# Reading a minibinder interface, one swap at a time

A methionine sits among glutamates on a helix of our target, a methyltransferase family protein from Desulfobotulus. Its greasy side chain and their negative charges form part of the site facing an 87-residue minibinder. All structures and binding effects described here are computed, and none comes from a laboratory measurement.

Target sequence: MNEEPIAAGKSSFELLDRQRLKDALGPLEGLVILDAACGAGNYTLALARWTGLHSRIYAVDLWEKGIFDLRKRIEDAGFTHIQALVADLSQGTTLAPESVDICLAATVLHDLALEGKAEGMLQALARTLKPGGRLAVVEFEKVAGPPGPPEHIRLSPEELTEMVRPFGFSLQETRPVGELLYLAVFSKQDQ

Starting binder: SAASARAEELRRLRFWLALLERVLIYWQWRLAELQQEAEADARGEIGENGPPTEEDRAQRRRNIVRAREQRVTTRRQIADSRRRIAQ

Predicted complex (target, then binder):
């Protein structure tokens, strides 16, 4: 059954200041990038426009129809450096270990926590990232909405940092990247 | 050391337990909201957006099933975390 998730990607991307996110991520050319739980792929397509043939983007989500539609948008736009995959990343076997430079998790960790999948996802992302690789998380500021999820399930930068720390991630910076959105960038520590 | 590893495990378990308790509240609230909407619909009450379509009703039924499943899963995870903290 093909169903669109109610909040899948559209509302958070419309709140995003794309230039601020681009600047915060820094140079992406030559990197392997994962858009984790990419939904409709709006962040995937933004990443694609910021990169060229020397980069590789993996866009991964459970949502079969969303990935099908994203593949068409990738083909229609002429991008050749993006691979969209239907998979449950929290299972930990989608991508080879230590194969990714940057993983983007854009407004998905609060949803994964609601579904009991956040730990499995973070373990999978830690395994997939190269030593010294970066986990970039976009989330809603912990304030009353709308827009976005209820305040009590939002993750403050402090809570997010505590959530990812056991998986070997240390906070490098936080900054606003749109209306009610922040970016937290973590580096994967050597083990 | 075993004591240091256990201390770190307890810190992680307590963080997740606190988060899971908030998640349970969310699913309890969401399920109640969906059930009240279904009951109002069954009574013929029409909100400001007009009557729901049959697709809206099908989606609501799927959302109710999802909320029930997540509530069960979250309760199990809370119980597991409490047991591990206690050992």
């Amino acid at each position: 059954m093909n169903e669109e998730p109610i909040a899948a990607g559209k509302s958070s991307f419309e709140l995003l200041d794309r230039q601020r996110l681009k600047d915060a991520l820094g140079p992406l050319e030559g990197l392997v990038i994962l858009d984790a739980a990419c939904g409709a792929g709006n962040y995937t397509l933004a990443l694609a426009r910021w990169t060229g043939l020397h980069s590789r983007i993996y866009a991964v989500d459970l949502w079969e129809k969303g990935i099908f539609d994203l593949r068409k948008r990738i083909e229609d736009a002429g991008f050749t450096h993006i691979q969209a995959l239907v998979a449950d990343l929290s299972q930990g076997t989608t991508l080879a270990p230590e194969s990714v430079d940057i993983c983007l998790a854009a407004t998905v960790l609060h949803d994964l926590a609601l579904e009991g999948k956040a730990e499995g996802m973070l373990q999978a992302l830690a395994r997939t990232l190269k030593p010294g690789g970066r986990l970039a998380v976009v989330e809603f500021e912990k304030v009353a909405g709308p827009p976005g999820p209820p305040e009590h399930i939002r993750l403050s930068p402090e809570e997010l940092t505590e959530m990812v720390r056991p998986f070997g991630f240390s906070l490098q910076e936080t900054r606003p990247v749109g209306e009610l959105l922040y970016l937290a960038v973590f580096s994967k520590q050597d083990q | 050391s075993a004591a240091s590893a256990r201390a770190e495990e307890l810190r992680r378990l307590r963080f997740w337990l606190a988060l899971l308790e908030r998640v349970l509240i969310y699913w309890q609230w969401r399920l109640a909201e969906l059930q009240q909407e279904a009951e109002a619909d069954a009574r013929g009450e029409i909100g400001e957006n007009g009557p729901p379509t049959e697709e809206d009703r099908a989606q609501r039924r799927r959302n109710i099933v999802r909320a029930r499943e997540q509530r069960v899963t979250t309760r199990r995870q809370i119980a597991d975390s409490r047991r591990r903290i206690a050992q």

In the starting model, the binder's first helix sets F15 and W16 against that methionine, M163, while its V23, Y26 and W27 gather around target L114. The second helix reaches target E115 through R66 and Q70. Each trial makes one swap in the working design, meaning the best version so far.

## 1. T73A

Problem: Is predicted binding to the target enhanced by the T73A variant?

Solution: Yes, it is enhanced. Position 73 lies on the binder's second helix, where neither threonine nor the smaller alanine keeps a lasting contact with the target, so the contacts do not explain the gain. T73A enters the working design.

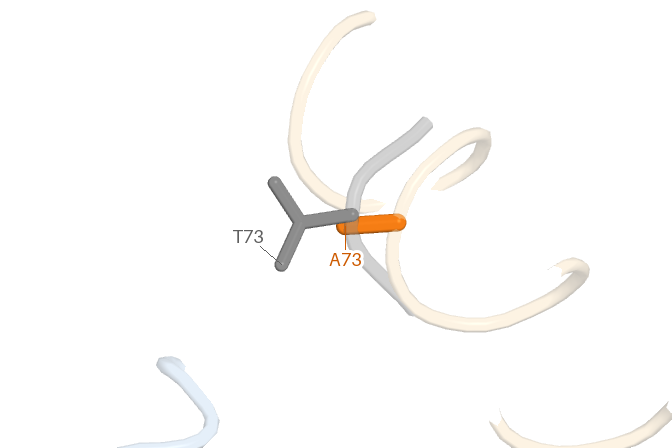
T73A, with the old side chain in gray and the new one in orange; target residues, blue in other close-ups, are too distant to appear. Throughout, dashed lines are the polar contacts of just the one model drawn; the description keeps to bonds found in a majority of the models.

## 2. W29D

Problem: Would W29D make the binder hold the target any differently from the working design?

Solution: Yes, it is predicted to bind more strongly. On the first helix, tryptophan only grazes target P150, and aspartate only grazes target H152. A small, charged residue may suit this rim better than a large ring with little to rest on, though such faint contacts cannot settle the reason. W29D is carried forward.

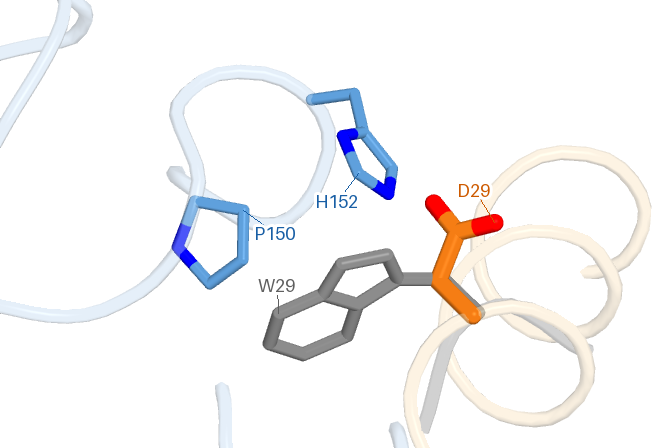
W29D beside target P150 and H152.

## 3. A3S

Problem: Does A3S weaken or strengthen the binder's grip on the target?

Solution: Neither, the modelled grip is essentially unchanged. Serine adds a hydroxyl near the start of the first helix, but like alanine it has no regular partner on the target. The working design keeps A3.

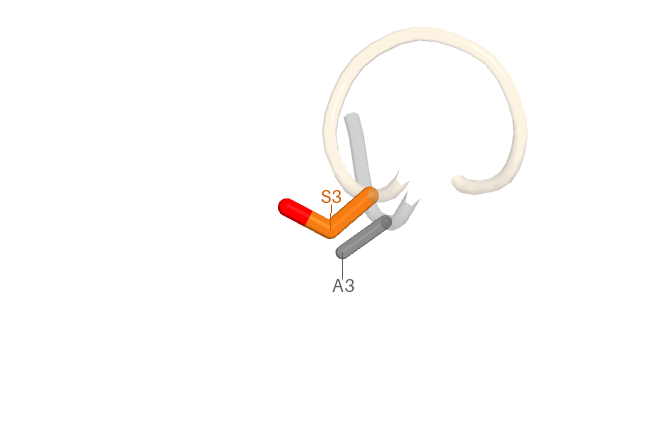
A3S, with no target residue near enough to draw.

## 4. R22K

Problem: Is the R22K variant a stronger or weaker binder than the working design?

Solution: Weaker, by prediction. Either residue at this first-helix position forms a salt bridge with target E159, rests against H152 and sits near the like charge of K142. Only arginine also makes a hydrogen bond to the target backbone at H152. Its broad guanidinium group can serve several partners at once, which probably explains why keeping the charge is not enough. R22 stays.

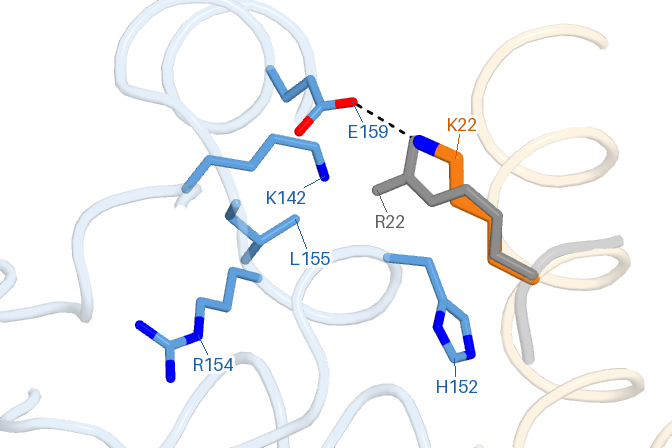
R22K among target K142, H152, R154, L155 and E159.

## 5. R12K

Problem: For predicted binding, is R12K an upgrade or a downgrade?

Solution: Neither; it is a sideways move. Lysine leans on target P166 from the first helix just as arginine does, and binder R22 gains a hydrogen bond to the target backbone at R154. Unlike position 22, this spot seems to make no special use of the guanidinium group. The swap is set aside.

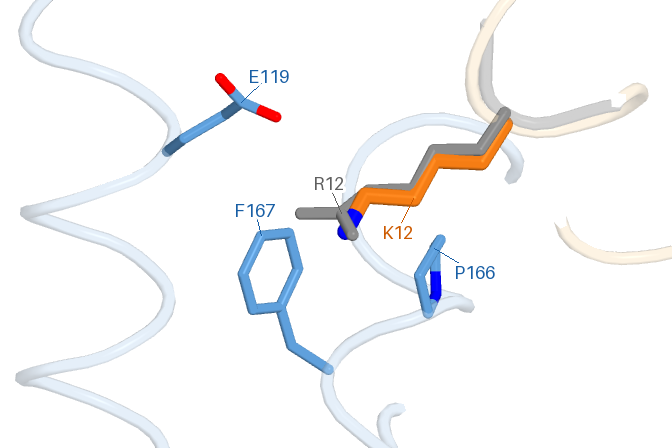
R12K near target E119, P166 and F167.

## 6. V23A

Problem: Does the V23A variant enhance binding to the target?

Solution: No, computed binding is essentially unaltered. Alanine still meets target L114 from the first helix, suggesting that valine's extra methyl groups add little. Elsewhere, binder R11 stops resting against target R165, at no evident cost. V23 remains.

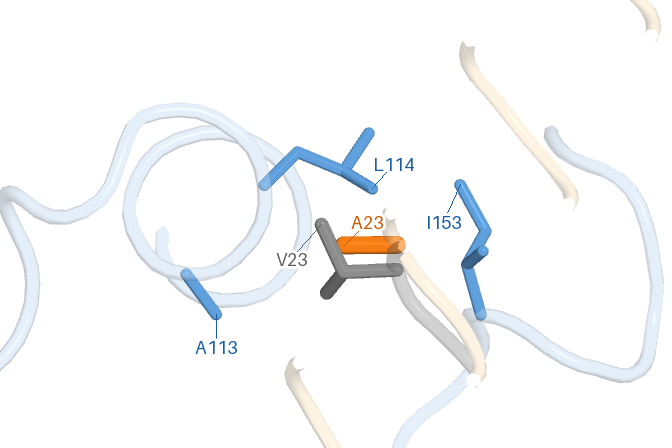
V23A facing target A113, L114 and I153.

## 7. F15I

Problem: Would F15I change how tightly the working design binds?

Solution: Yes, it is predicted to bind far more weakly. Phenylalanine on the first helix lies across target M163 and the neighboring E159 and E162. With isoleucine, the binder cannot be placed reliably on the target, so there are no new contacts to compare. A flat ring plausibly covers the methionine and the glutamates' hydrocarbon stems in a way that a shorter, branched side chain cannot. F15 is retained.

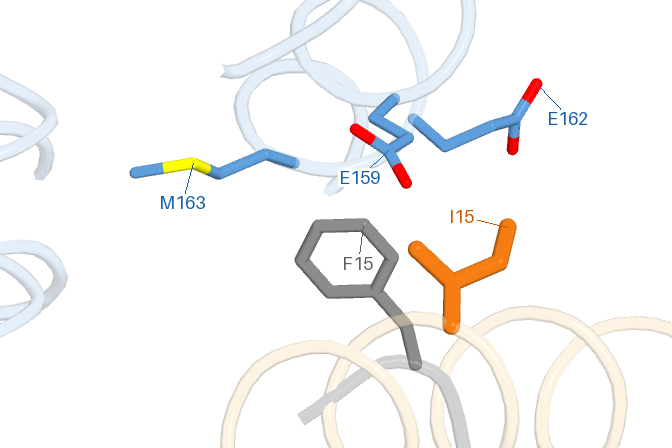
F15I with target E159, E162 and M163.

## 8. Q77R

Problem: Does Q77R loosen or tighten the binder's hold on the target?

Solution: It tightens the predicted hold. Glutamine on the second helix has no consistent target contact, whereas arginine forms a salt bridge with target E119. The added length and positive charge likely let this helix engage an acidic side chain that glutamine leaves alone. Q77R joins T73A and W29D in the working design.

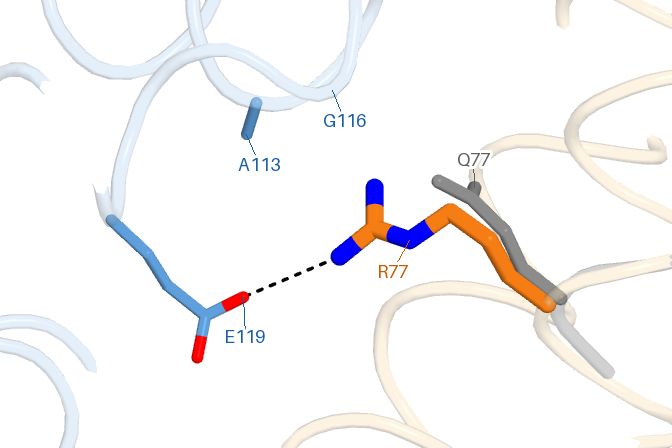
Q77R alongside target A113, G116 and E119.

## 9. Q59N

Problem: Is Q59N expected to give a stronger or weaker binder than the working design?

Solution: Neither, the two are about on par. Glutamine on the second helix just brushes target E3, and the shorter asparagine loses that touch, which apparently contributes little. Q59 stays.

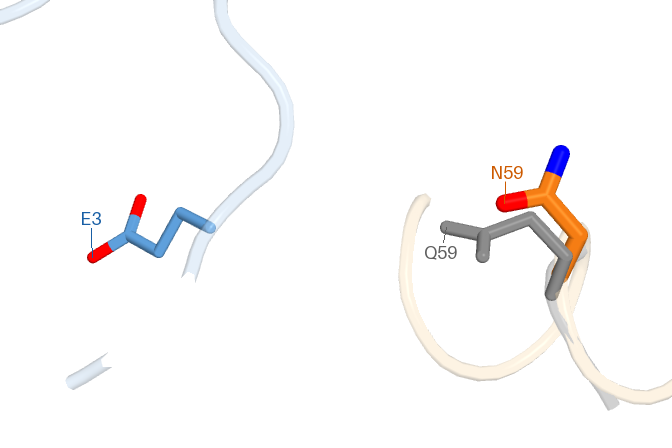
Q59N near target E3.

## 10. Y26H

Problem: For binding to the target, is the Y26H variant an upgrade or a downgrade?

Solution: A predicted downgrade. In the working design, this first-helix tyrosine nestles against target L114 and P150. Histidine keeps L114 but trades P150 for I153, and binder I25 loses its contact with target H152. The smaller, more polar ring probably fills this largely nonpolar patch less well. Y26 is kept.

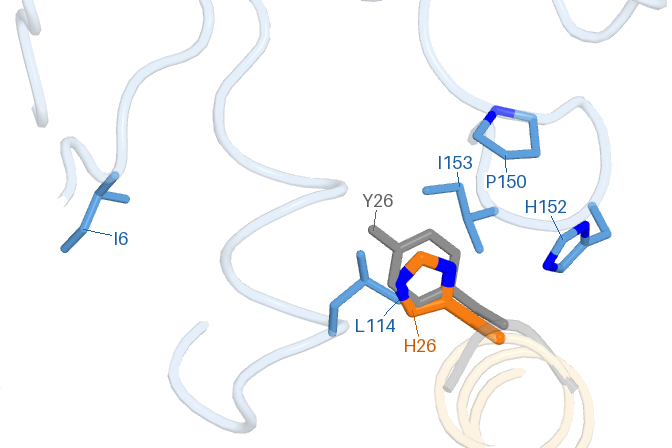
Y26H amid target I6, L114, P150, H152 and I153.

## 11. I25E

Problem: Is modelled binding enhanced by I25E?

Solution: No, it is essentially unaltered. Glutamate lies against target H152 much as isoleucine does. Since a charged side chain can stand in for a hydrophobic one, this first-helix position appears undemanding. The working design keeps I25.

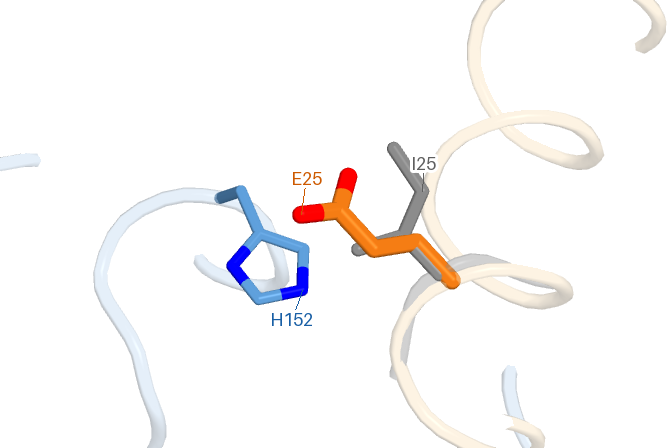
I25E next to target H152.

## 12. W16L

Problem: Would W16L leave the binder holding the target any differently?

Solution: Yes, far more weakly in the prediction. Tryptophan on the first helix presses against target A118, E119 and M163 and makes a hydrogen bond to E119. Leucine merely skims E119. Other binder residues lose contacts too: E8 its salt bridge with target R165, R11 its packing against R165, and L19 its packing against target L155. The large indole ring, with its hydrogen-bond donor, seems to seat this whole stretch of helix. W16 stays.

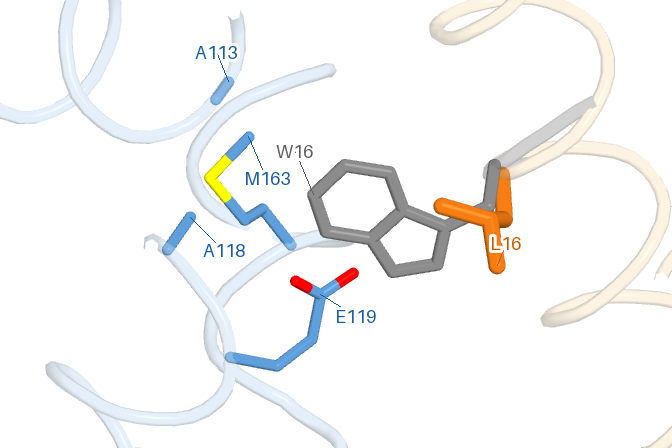
W16L with target A113, A118, E119 and M163.

## 13. E8Q

Problem: Does E8Q weaken or strengthen the grip on the target?

Solution: Neither, the computed grip is about the same. Removing the charge early in the first helix breaks the salt bridge with target R165, while binder W16 picks up a contact with target A113. The bridge may be worth little, as is common for charge pairs exposed to water, or the new contact may offset its loss. E8 remains.

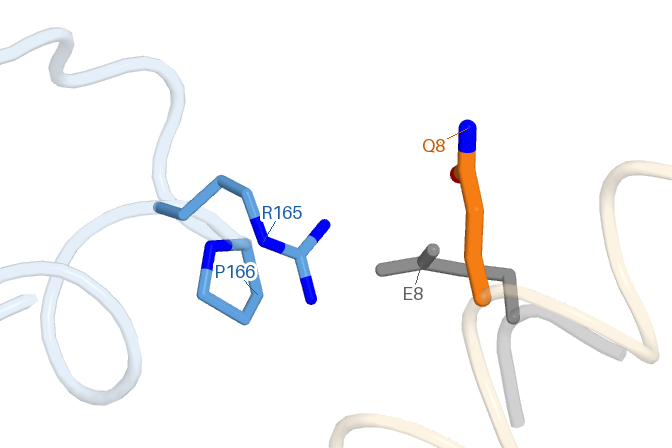
E8Q beside target R165 and P166.

## 14. R77L

Problem: Does the R77L variant bind more strongly or more weakly than the working design?

Solution: More weakly, according to the prediction. Leucine gives up the salt bridge from the second helix to target E119 and only grazes target G116. New bridges from binder R12 to target E119 and from binder R66 to target E3 do not make up the difference. Both glutamine and leucine fall short of arginine here, which points to the value of a positive charge at this spot. R77 is retained.

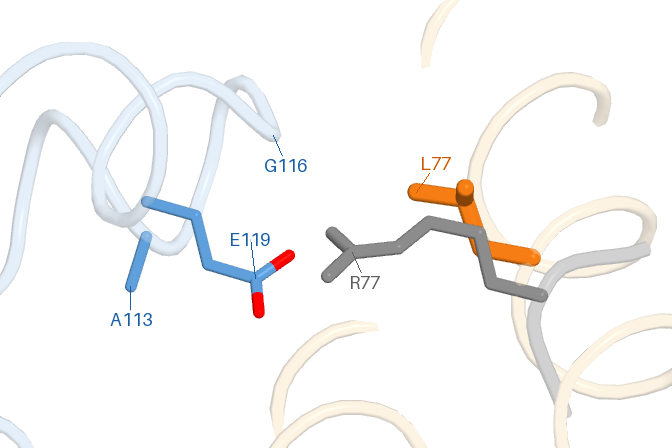
R77L near target A113, G116 and E119.

## 15. R66I

Problem: Is R66I an upgrade or a downgrade for expected binding?

Solution: Neither; it is a step sideways. Arginine on the second helix touches target I6 and forms a salt bridge with target E115, while isoleucine keeps no stable contact. The contacts do not show why this loss is tolerated. R66 stays.

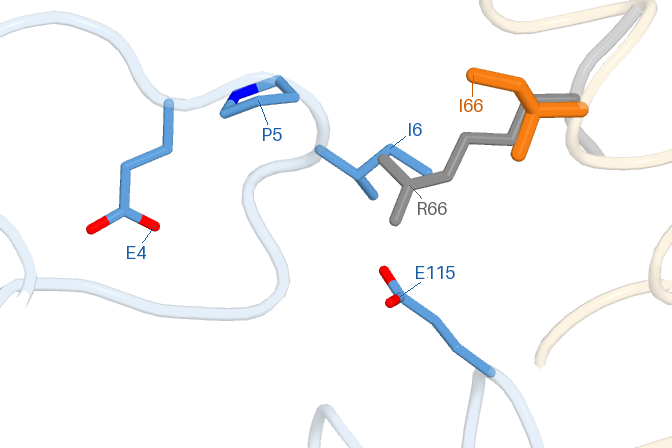
R66I with target E4, P5, I6 and E115.

## What this target wants from a binder

The best design of the series carries T73A, W29D and Q77R. Its predicted binding is far better than that of the start, and its interface is modelled with confidence.

Final binder: SAASARAEELRRLRFWLALLERVLIYWQDRLAELQQEAEADARGEIGENGPPTEEDRAQRRRNIVRAREQRVATRRRIADSRRRIAQ

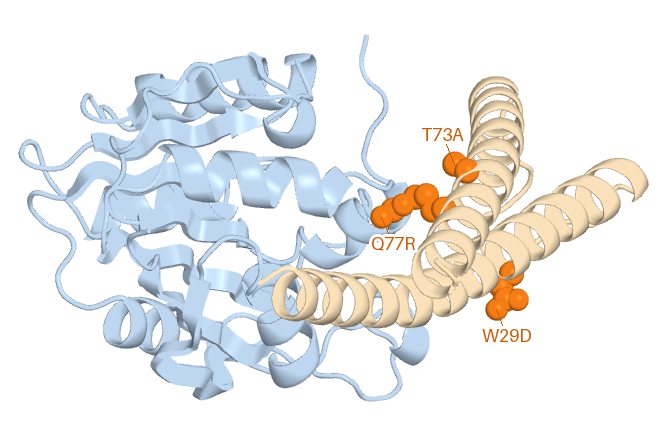
The final complex, with the target in pale blue, the binder in pale orange and the side chains that differ from the start as orange spheres.

Above all, the predictions favor large aromatic side chains at binder positions 15 and 16, with phenylalanine and tryptophan sharing target M163. Replacing them with isoleucine and leucine, respectively, brings the largest predicted losses, so hydrophobicity alone appears insufficient. Further along the helix, tyrosine at 26 is preferred over histidine against target L114 and P150.

They also favor arginine at binder position 22, where it links target E159 and the backbone of H152, and at 77, where it pairs with target E119. Lysine at 22 and the neutral glutamine or leucine at 77 are best avoided. Salt bridges are not equally valuable, however: those from binder E8 and R66 can each go with little predicted effect.

At the margins, the models prefer aspartate to tryptophan at binder position 29 and alanine to threonine at 73, for reasons the contacts leave open. Positions 3, 12, 23, 25 and 59 tolerate the swaps tried, making them reasonable places to vary the binder while preserving its aromatic anchors and the arginines at 22 and 77.